Target, a C_GCAxxG_C_C family protein from Eggerthella (possibly a single domain of it): MGDKAKEAVRLYAKGCTCAQSVLVPFADELGLDEDAALKLAEGYGGGFAATQEMCGAMVSATAIVSHRYSTGVPGDLEGRAVVFGKVRAALGEFEQKYHGVTCFDVLKGERPVPFKCAEKVKDAALIVEKMQKESDAATA

Starting binder, a nanobody (VHH) of 116 residues: QVQLQESGGGLVQPGGSLRLSCAASGDTSDLVFEGWYRQSPGKQRELVATINLRDATYHVYSVKGRFTISRENAKNAWYLQMNSLKPEDTGVYYCHALDLDVRESWGQGTQVTVSS

A model of the two together, with the target as the first chain:
């Protein structure tokens, strides 16, 4: 298990939301200190403030992927296609295991309880780490 | 590897109390959640209570206010204080731990029987 995925699980066990847990280990790469990353991510927990919409762990994974691979240029359609392709690949991998990408689907309609999503937090962080490692090796 | 051993189960009358103990041995430094599950005859094992790295606790609704999880890190142990016991609390109680790699460990179970 990668270092970022272990730290994500540790943060989750300290009471971070799933979204905070995945985002914070990547904060340096995002140009954020820990406090800023915690504040930015908190509201996505429980699938957007416990409404059980998009999985908060995967919201954070998407943010990390977007930041790493975006050109940052508005209207760059070729660059956008690259980012969208990588985000779709990450979502596809998550969906293959959990048969959905929403908090509702991942929890099979149950309400979020503390501690239940440790594996989803781990997997979201692993998906990002794996993608970055493979991408870095290809461009070296 | 972590080994878990429960103790404190038994037969008790409705309204009575029991205190379950879980002793952990082995590589306990990476445990991040500790808890208790129970299994009634013919039913699936269900969460009862859990405690995280910062001593935050969660209890399922059916036991809230009657059961209290606690942890004693110096002894690698956690406990379930069960008060105001009801016949529906009857079952096998298992201690449970999750480590940093999301690896689960389970005890062998201790029987709790609440009978008049």
């Amino acid at each position: 298990m990668g270092d970022k995925a272990k730290e994500a699980v540790r943060l989750y066990a300290k009471g971070c939301t799933c979204a905070q847990s995945v985002l914070v280990p990547f904060a340096d790469e995002l140009g954020l200190d820990e406090d800023a990353a915690l504040k930015l991510a908190e509201g996505y927990g429980g699938g957007f403030a416990a409404t059980q919409e998009m999985c908060g762990a995967m919201v954070s994974a998407t943010a990390i992927v977007s930041h790493r691979y975006s050109t940052g240029v508005p209207g760059d359609l070729e660059g956008r296609a690259v980012v969208f392709g990588k985000v779709r690949a990450a979502l596809g991998e998550f969906e293959q295991k959990y048969h959905g990408v929403t908090c509702f689907d991942v929890l099979k309609g149950e309400r979020p309880v503390p501690f239940k999503c440790a594996e989803k937090v781990k997997d979201a962080a692993l998906i990002v780490e794996k993608m970055q490692k493979e991408s870095d090796a290809a461009t070296a | 590897q972590v080994q878990l051993q429960e103790s404190g189960g038994g037969l008790v009358q409705p309204g009575g109390s029991l205190r379950l103990s879980c002793a952990a041995s082995g590589d306990t430094s990476d445990l991040v959640f500790e808890g208790w599950y129970r299994q009634s005859p013919g039913k699936q094992r269900e969460l009862v209570a859990t405690i995280n790295l910062r001593d935050a606790t969660y209890h399922v609704y059916s036991v809230k206010g009657r059961f209290t999880i606690s942890r004693e890190n110096a002894k690698n142990a956690w406990y379930l204080q069960m008060n105001s016991l009801k016949p529906e609390d009857t079952g096998v109680y298992y201690c449970h731990a999750l480590d940093l790699d999301v690896r689960e460990s389970w005890g062998q179970g201790t029987q709790v029987t609440v009978s008049s």

Residues are numbered sequentially along each chain, without an antibody numbering scheme. The site on the target comprises helical residues K6, V9, R10, Y12, A13, K14, A118, E119 and K122, and loop residues M1, G15 and P112 to F115. All structures and binding effects here are model predictions, and experiments might show otherwise. Each variant is built on and compared with the current lead, initially the starting binder.

## Variant 1: D101->E

Binder D101, in CDR3, packs against target M1 and forms a salt bridge with target K6. Lengthening it to glutamate is predicted to be neutral, and the current lead stands. E101 keeps both interactions and adds packing against K6, so either acid appears able to reach the lysine.

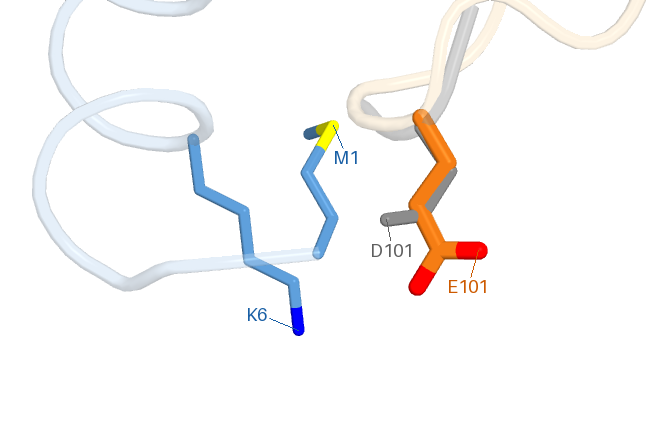
D101->E beside target M1 and K6, with the old side chain in gray, the new one in orange and target residues in blue. Throughout, dashed lines are the polar contacts of just the one model drawn; the text counts only contacts that most of the models share.

## Variant 2: V32->L

In CDR1, V32 rests against target A13. Leucine here is predicted to destabilize the complex and is not kept. L32 reaches target V9 as well as A13, but binder D101 loses contact with target M1. The larger side chain may shift the fit along the helix.

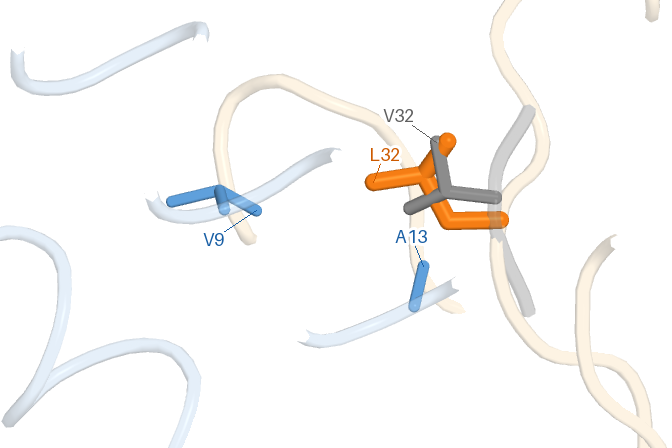
V32->L with target V9 and A13.

## Variant 3: L53->I + L100->K

L53, in CDR2, packs against target A13 and K14 and shares a backbone-to-backbone hydrogen bond with A13. L100, in CDR3, lies against target K6, V9 and R10. The pair of changes is predicted to be strongly deleterious and is dropped.

No reliable binding geometry emerges. Lysine could be repelled by target K6 and R10, and β-branched isoleucine could disturb the backbone bond, but their effects cannot be separated.

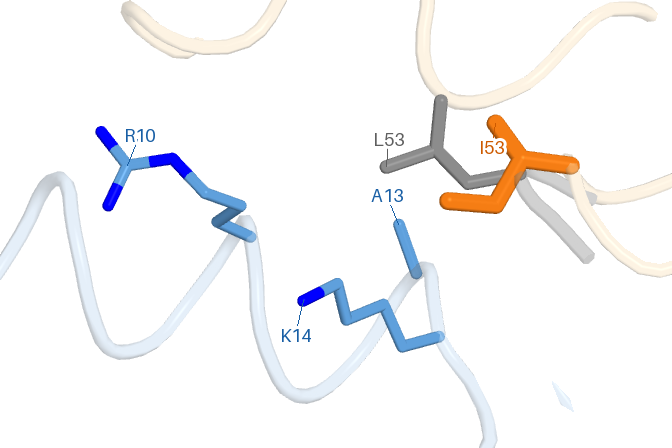
L53->I with target R10, A13 and K14.

## Variant 4: T50->D

T50, in CDR2, contacts the ring of target F115. The prediction for aspartate is deleterious, so threonine stays. D50 still meets F115, while binder H96 and L98 gain contact with that ring and binder L47 with target V113. The cost of placing a carboxylate against a nonpolar surface probably outweighs the added packing.

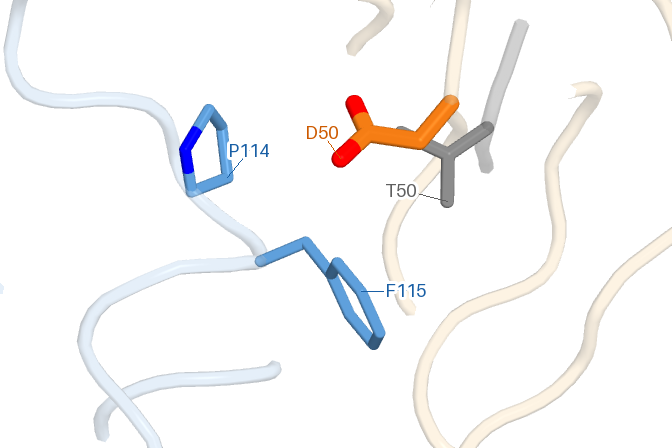
T50->D with target P114 and F115.

## Variant 5: L53->E

This change replaces the leucine that covers target A13 and K14 and bonds to the A13 backbone. It is predicted to destabilize the complex and is set aside. E53 preserves those contacts and adds a salt bridge to target R10. An exposed ion pair may be too little compensation for losing leucine's nonpolar surface.

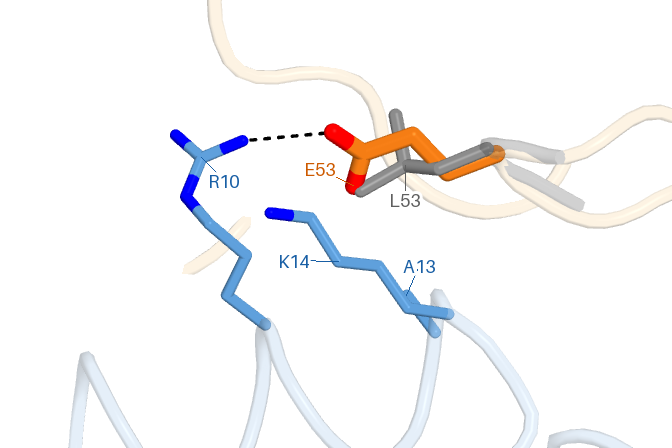
L53->E with target R10, A13 and K14.

## Variant 6: L100->Y

Tyrosine replaces the CDR3 leucine lying across target K6, V9 and R10. A large destabilization is predicted, and the current lead is retained. The binder cannot be placed with confidence, leaving no contacts to interpret. A rigid aromatic ring may simply fit poorly against this face of the helix.

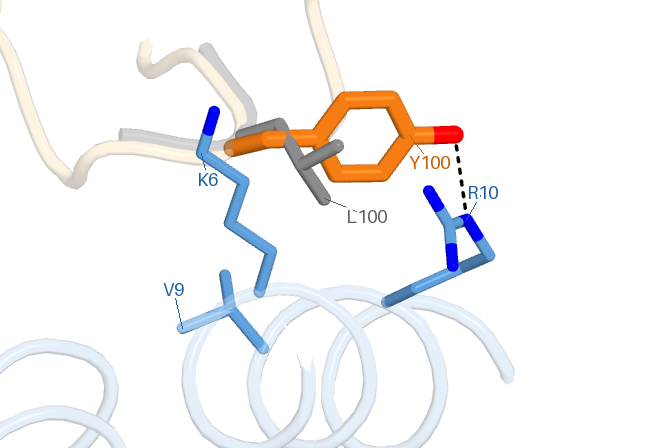
L100->Y with target K6, V9 and R10.

## Variant 7: L98->F

L98, in CDR3, only grazes target A118. Phenylalanine is predicted to be deleterious and is not adopted. F98 packs against both target F115 and A118, so the contacts alone do not explain the outcome. The ring might strain the binder's own loop.

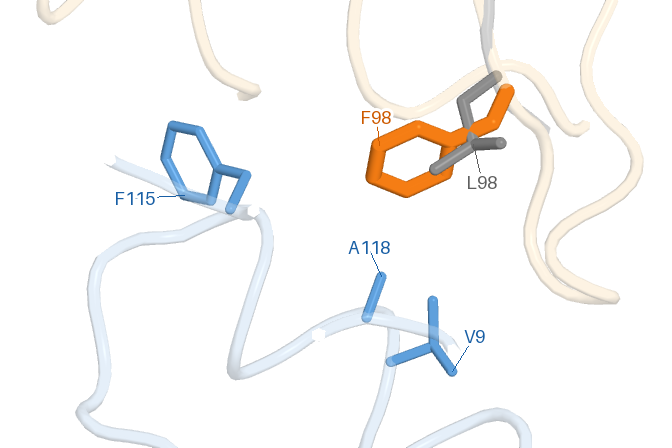
L98->F with target V9, F115 and A118.

## Variant 8: N52->W

N52, in CDR2, hydrogen-bonds to the backbone of target A13 and packs against A13 and F115. Tryptophan is predicted to destabilize the complex severely and is discarded. The model finds no dependable arrangement of the two proteins, plausibly because the indole is too bulky for the space between those target residues.

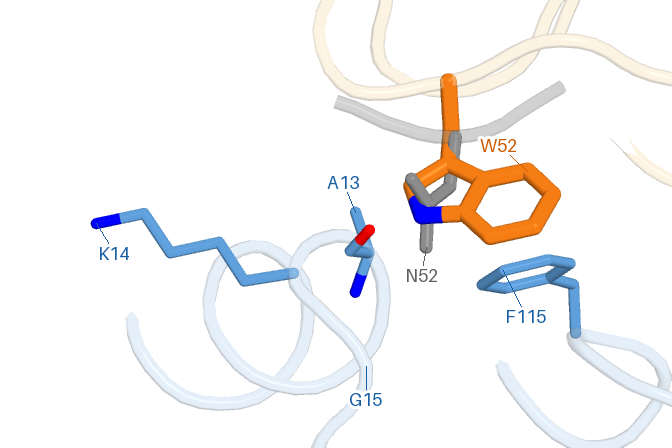
N52->W with target A13, K14, G15 and F115.

## Variant 9: I51->N

I51, in CDR2, makes no consistent contact with the target. The change is predicted to be deleterious, and isoleucine remains. N51 makes no steady contact either. This position usually faces a nanobody's core, so a polar replacement may weaken the support beneath CDR2.

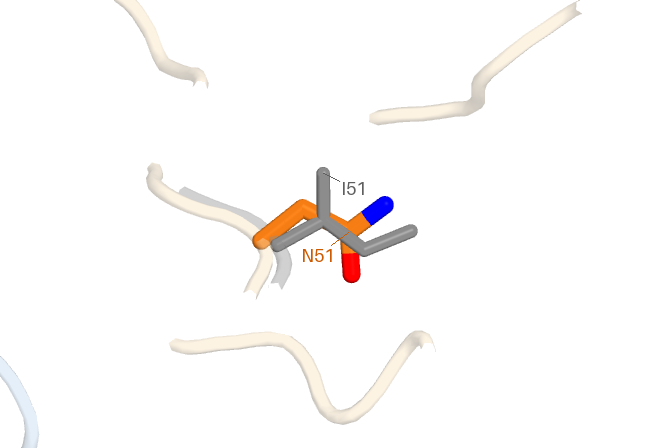
I51->N, with no target residue close enough to be drawn.

## Variant 10: D99->N

D99, in CDR3, makes only marginal contact with target V9. Removing its charge is predicted to be neutral, leaving the current lead in place. N99 is just as peripheral, which suggests that this charge matters little to the interface.

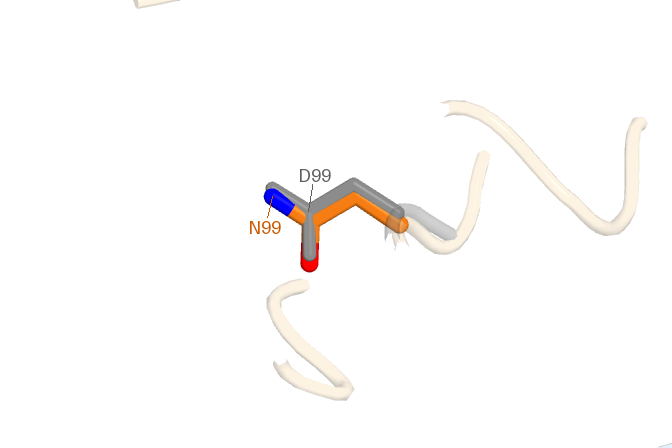
D99->N, with no target residue near enough to be shown.

## Variant 11: N52->D

Aspartate replaces the similarly sized asparagine that bonds to the target A13 backbone and touches A13 and F115. This is predicted to stabilize the complex, and the variant becomes the current lead.

D52 keeps only the packing against A13, while binder R54 gains a hydrogen bond to the backbone of target K14. The negative charge may suit the nearby basic target residues or help organize CDR2, although D52 forms no salt bridge with the target.

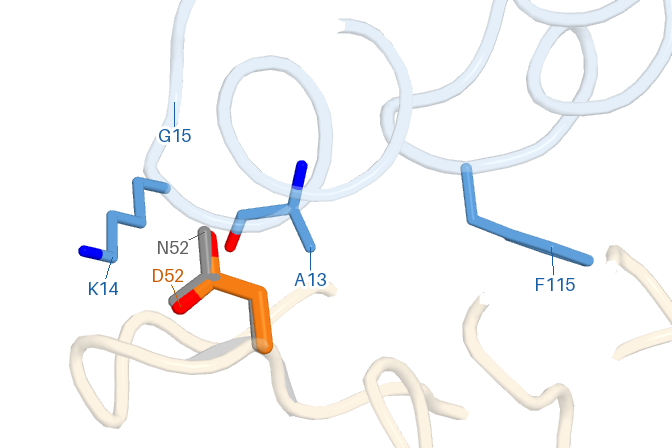
N52->D with target A13, K14, G15 and F115.

## Variant 12: L100->M

In the current lead, L100 packs against target V9 and R10. Methionine is predicted to be deleterious and is not carried forward. M100 merely brushes target M1 and V9. Together with the tyrosine result, this suggests that the position depends on leucine's compact, branched shape as well as its hydrophobicity.

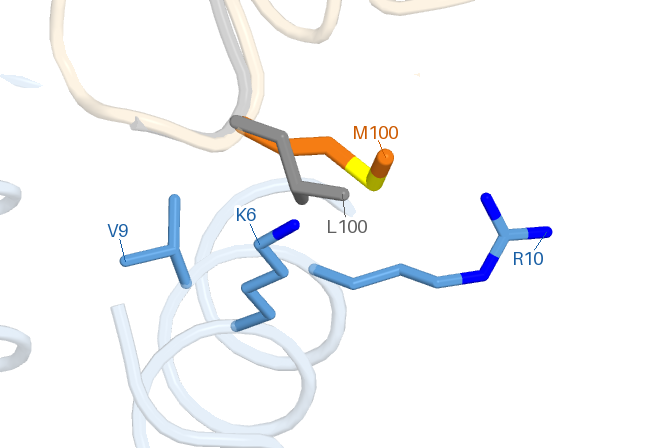
L100->M with target K6, V9 and R10.

## Variant 13: F33->Y + D101->E

F33, in CDR1, packs against target Y12, A13 and F115. D101 at this stage touches only target M1, without its earlier salt bridge. Together the changes are predicted to be beneficial, and both enter the current lead.

Y33 hydrogen-bonds to the backbone of target Y12 while still packing against A13 and F115. E101 contacts target M1 and K6 and restores the K6 salt bridge. Elsewhere, binder L47 moves from target F115 to V113, binder Y58 leaves V113, and binder H96 and L53 gain contact with target F115 and R10, respectively.

Both new polar interactions may contribute. D101->E was predicted to be neutral alone, but in a design that already had the salt bridge, so the benefit cannot be assigned to either change.

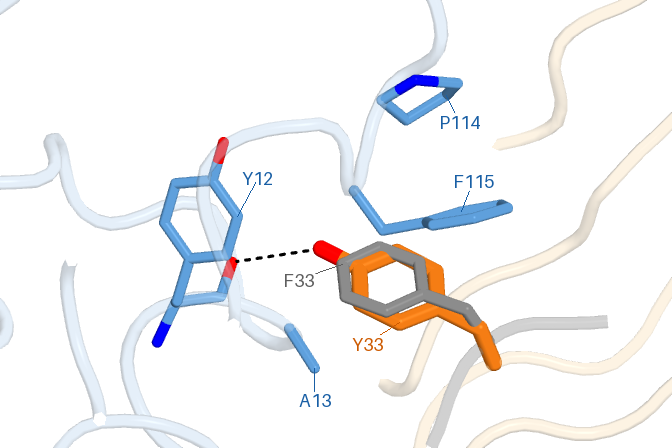
F33->Y with target Y12, A13, P114 and F115.

## Variant 14: Y58->G + E101->D

Y58, in CDR2, packs against target P114, while E101 contacts target M1 and pairs with target K6. The combination is predicted to destabilize the complex greatly, and neither change is kept.

G58 has no stable target contact, and D101 trades its contacts with M1 and K6 for a backbone hydrogen bond to target K122. Binder L47 also loses target V113, and binder D52 loses target A13. Removing the ring from the proline and shortening the acid could each loosen the fit, but their shares are unknown.

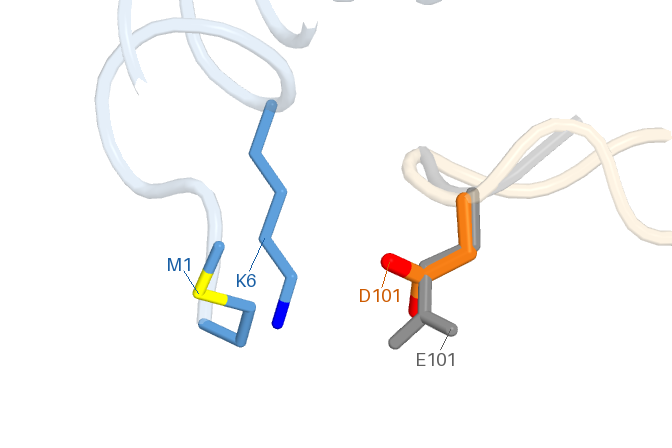
E101->D with target M1 and K6.

## Variant 15: D52->N

D52, which packs against target A13, reverts to the starting asparagine. The reversion is predicted to be strongly deleterious, so aspartate stays. N52 regains its hydrogen bond to the A13 backbone, binder L47 shifts from target V113 to F115, and binder H96 loses F115.

The predictions thus prefer aspartate in both backgrounds, even though asparagine makes the direct hydrogen bond. Charge or loop organization may be responsible, but the contacts do not settle this.

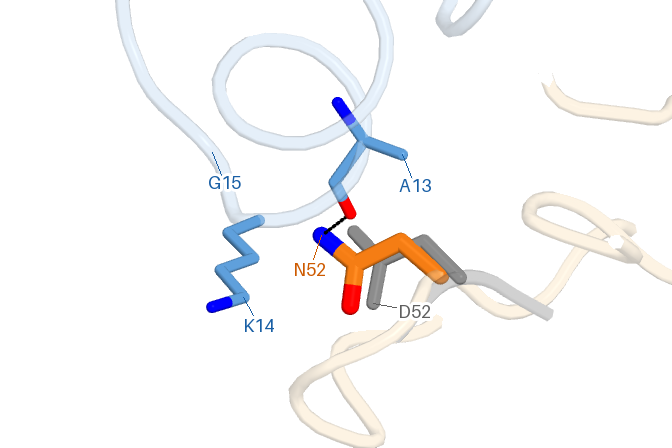
D52->N with target A13, K14 and G15.

## Variant 16: L53->D + R54->S

L53 packs against target R10, A13 and K14 and keeps its backbone bond with A13. Its CDR2 neighbor R54 lies against target K14 and bonds to that residue's backbone. These changes are predicted to be highly destabilizing and are not retained.

No trustworthy bound structure results. Both replacements are short and polar, and probably strip packing from the end of the target helix, though neither is tested alone.

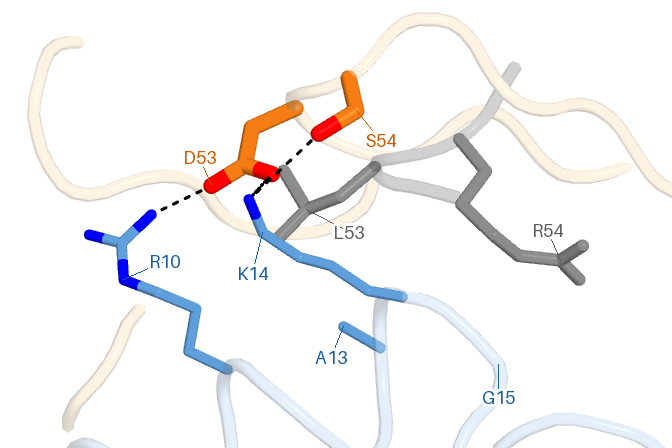
L53->D + R54->S with target R10, A13, K14 and G15.

## Final design

The best design overall is variant 13, carrying F33->Y + N52->D + D101->E. Its complex is confidently modelled and is predicted to be much more stable than the starting one.

Final sequence: QVQLQESGGGLVQPGGSLRLSCAASGDTSDLVYEGWYRQSPGKQRELVATIDLRDATYHVYSVKGRFTISRENAKNAWYLQMNSLKPEDTGVYYCHALDLEVRESWGQGTQVTVSS

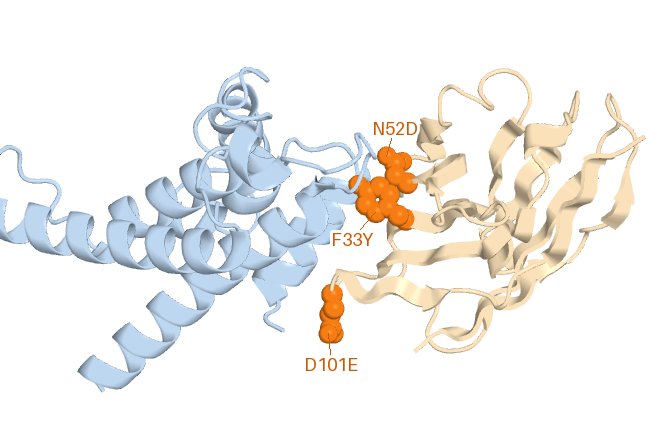
The whole final complex, with the target in pale blue, the binder in pale orange and side chains that differ from the start as orange spheres.

## What the target wants from a binder

The predictions favor close coverage of target Y12 to K14. Binder V32 supplies a small nonpolar side chain, Y33 a ring that can hydrogen-bond, D52 a short acid, L53 nonpolar packing and a backbone bond, and R54 a long side chain along K14.

Further along the target helix, they favor leucine at binder position 100 against K6 and R10, with glutamate at 101 reaching K6. Binder L47, Y58, H96 and L98 join Y33 in covering target V113 to F115, while binder V102 packs against target V9, A118, E119 and K122.

The predictions disfavor larger side chains at binder positions 32, 52 and 98, tyrosine or methionine at 100, acids at 50 or 53, and asparagine at 51 or 52. Added contacts or a new salt bridge do not by themselves improve predicted binding.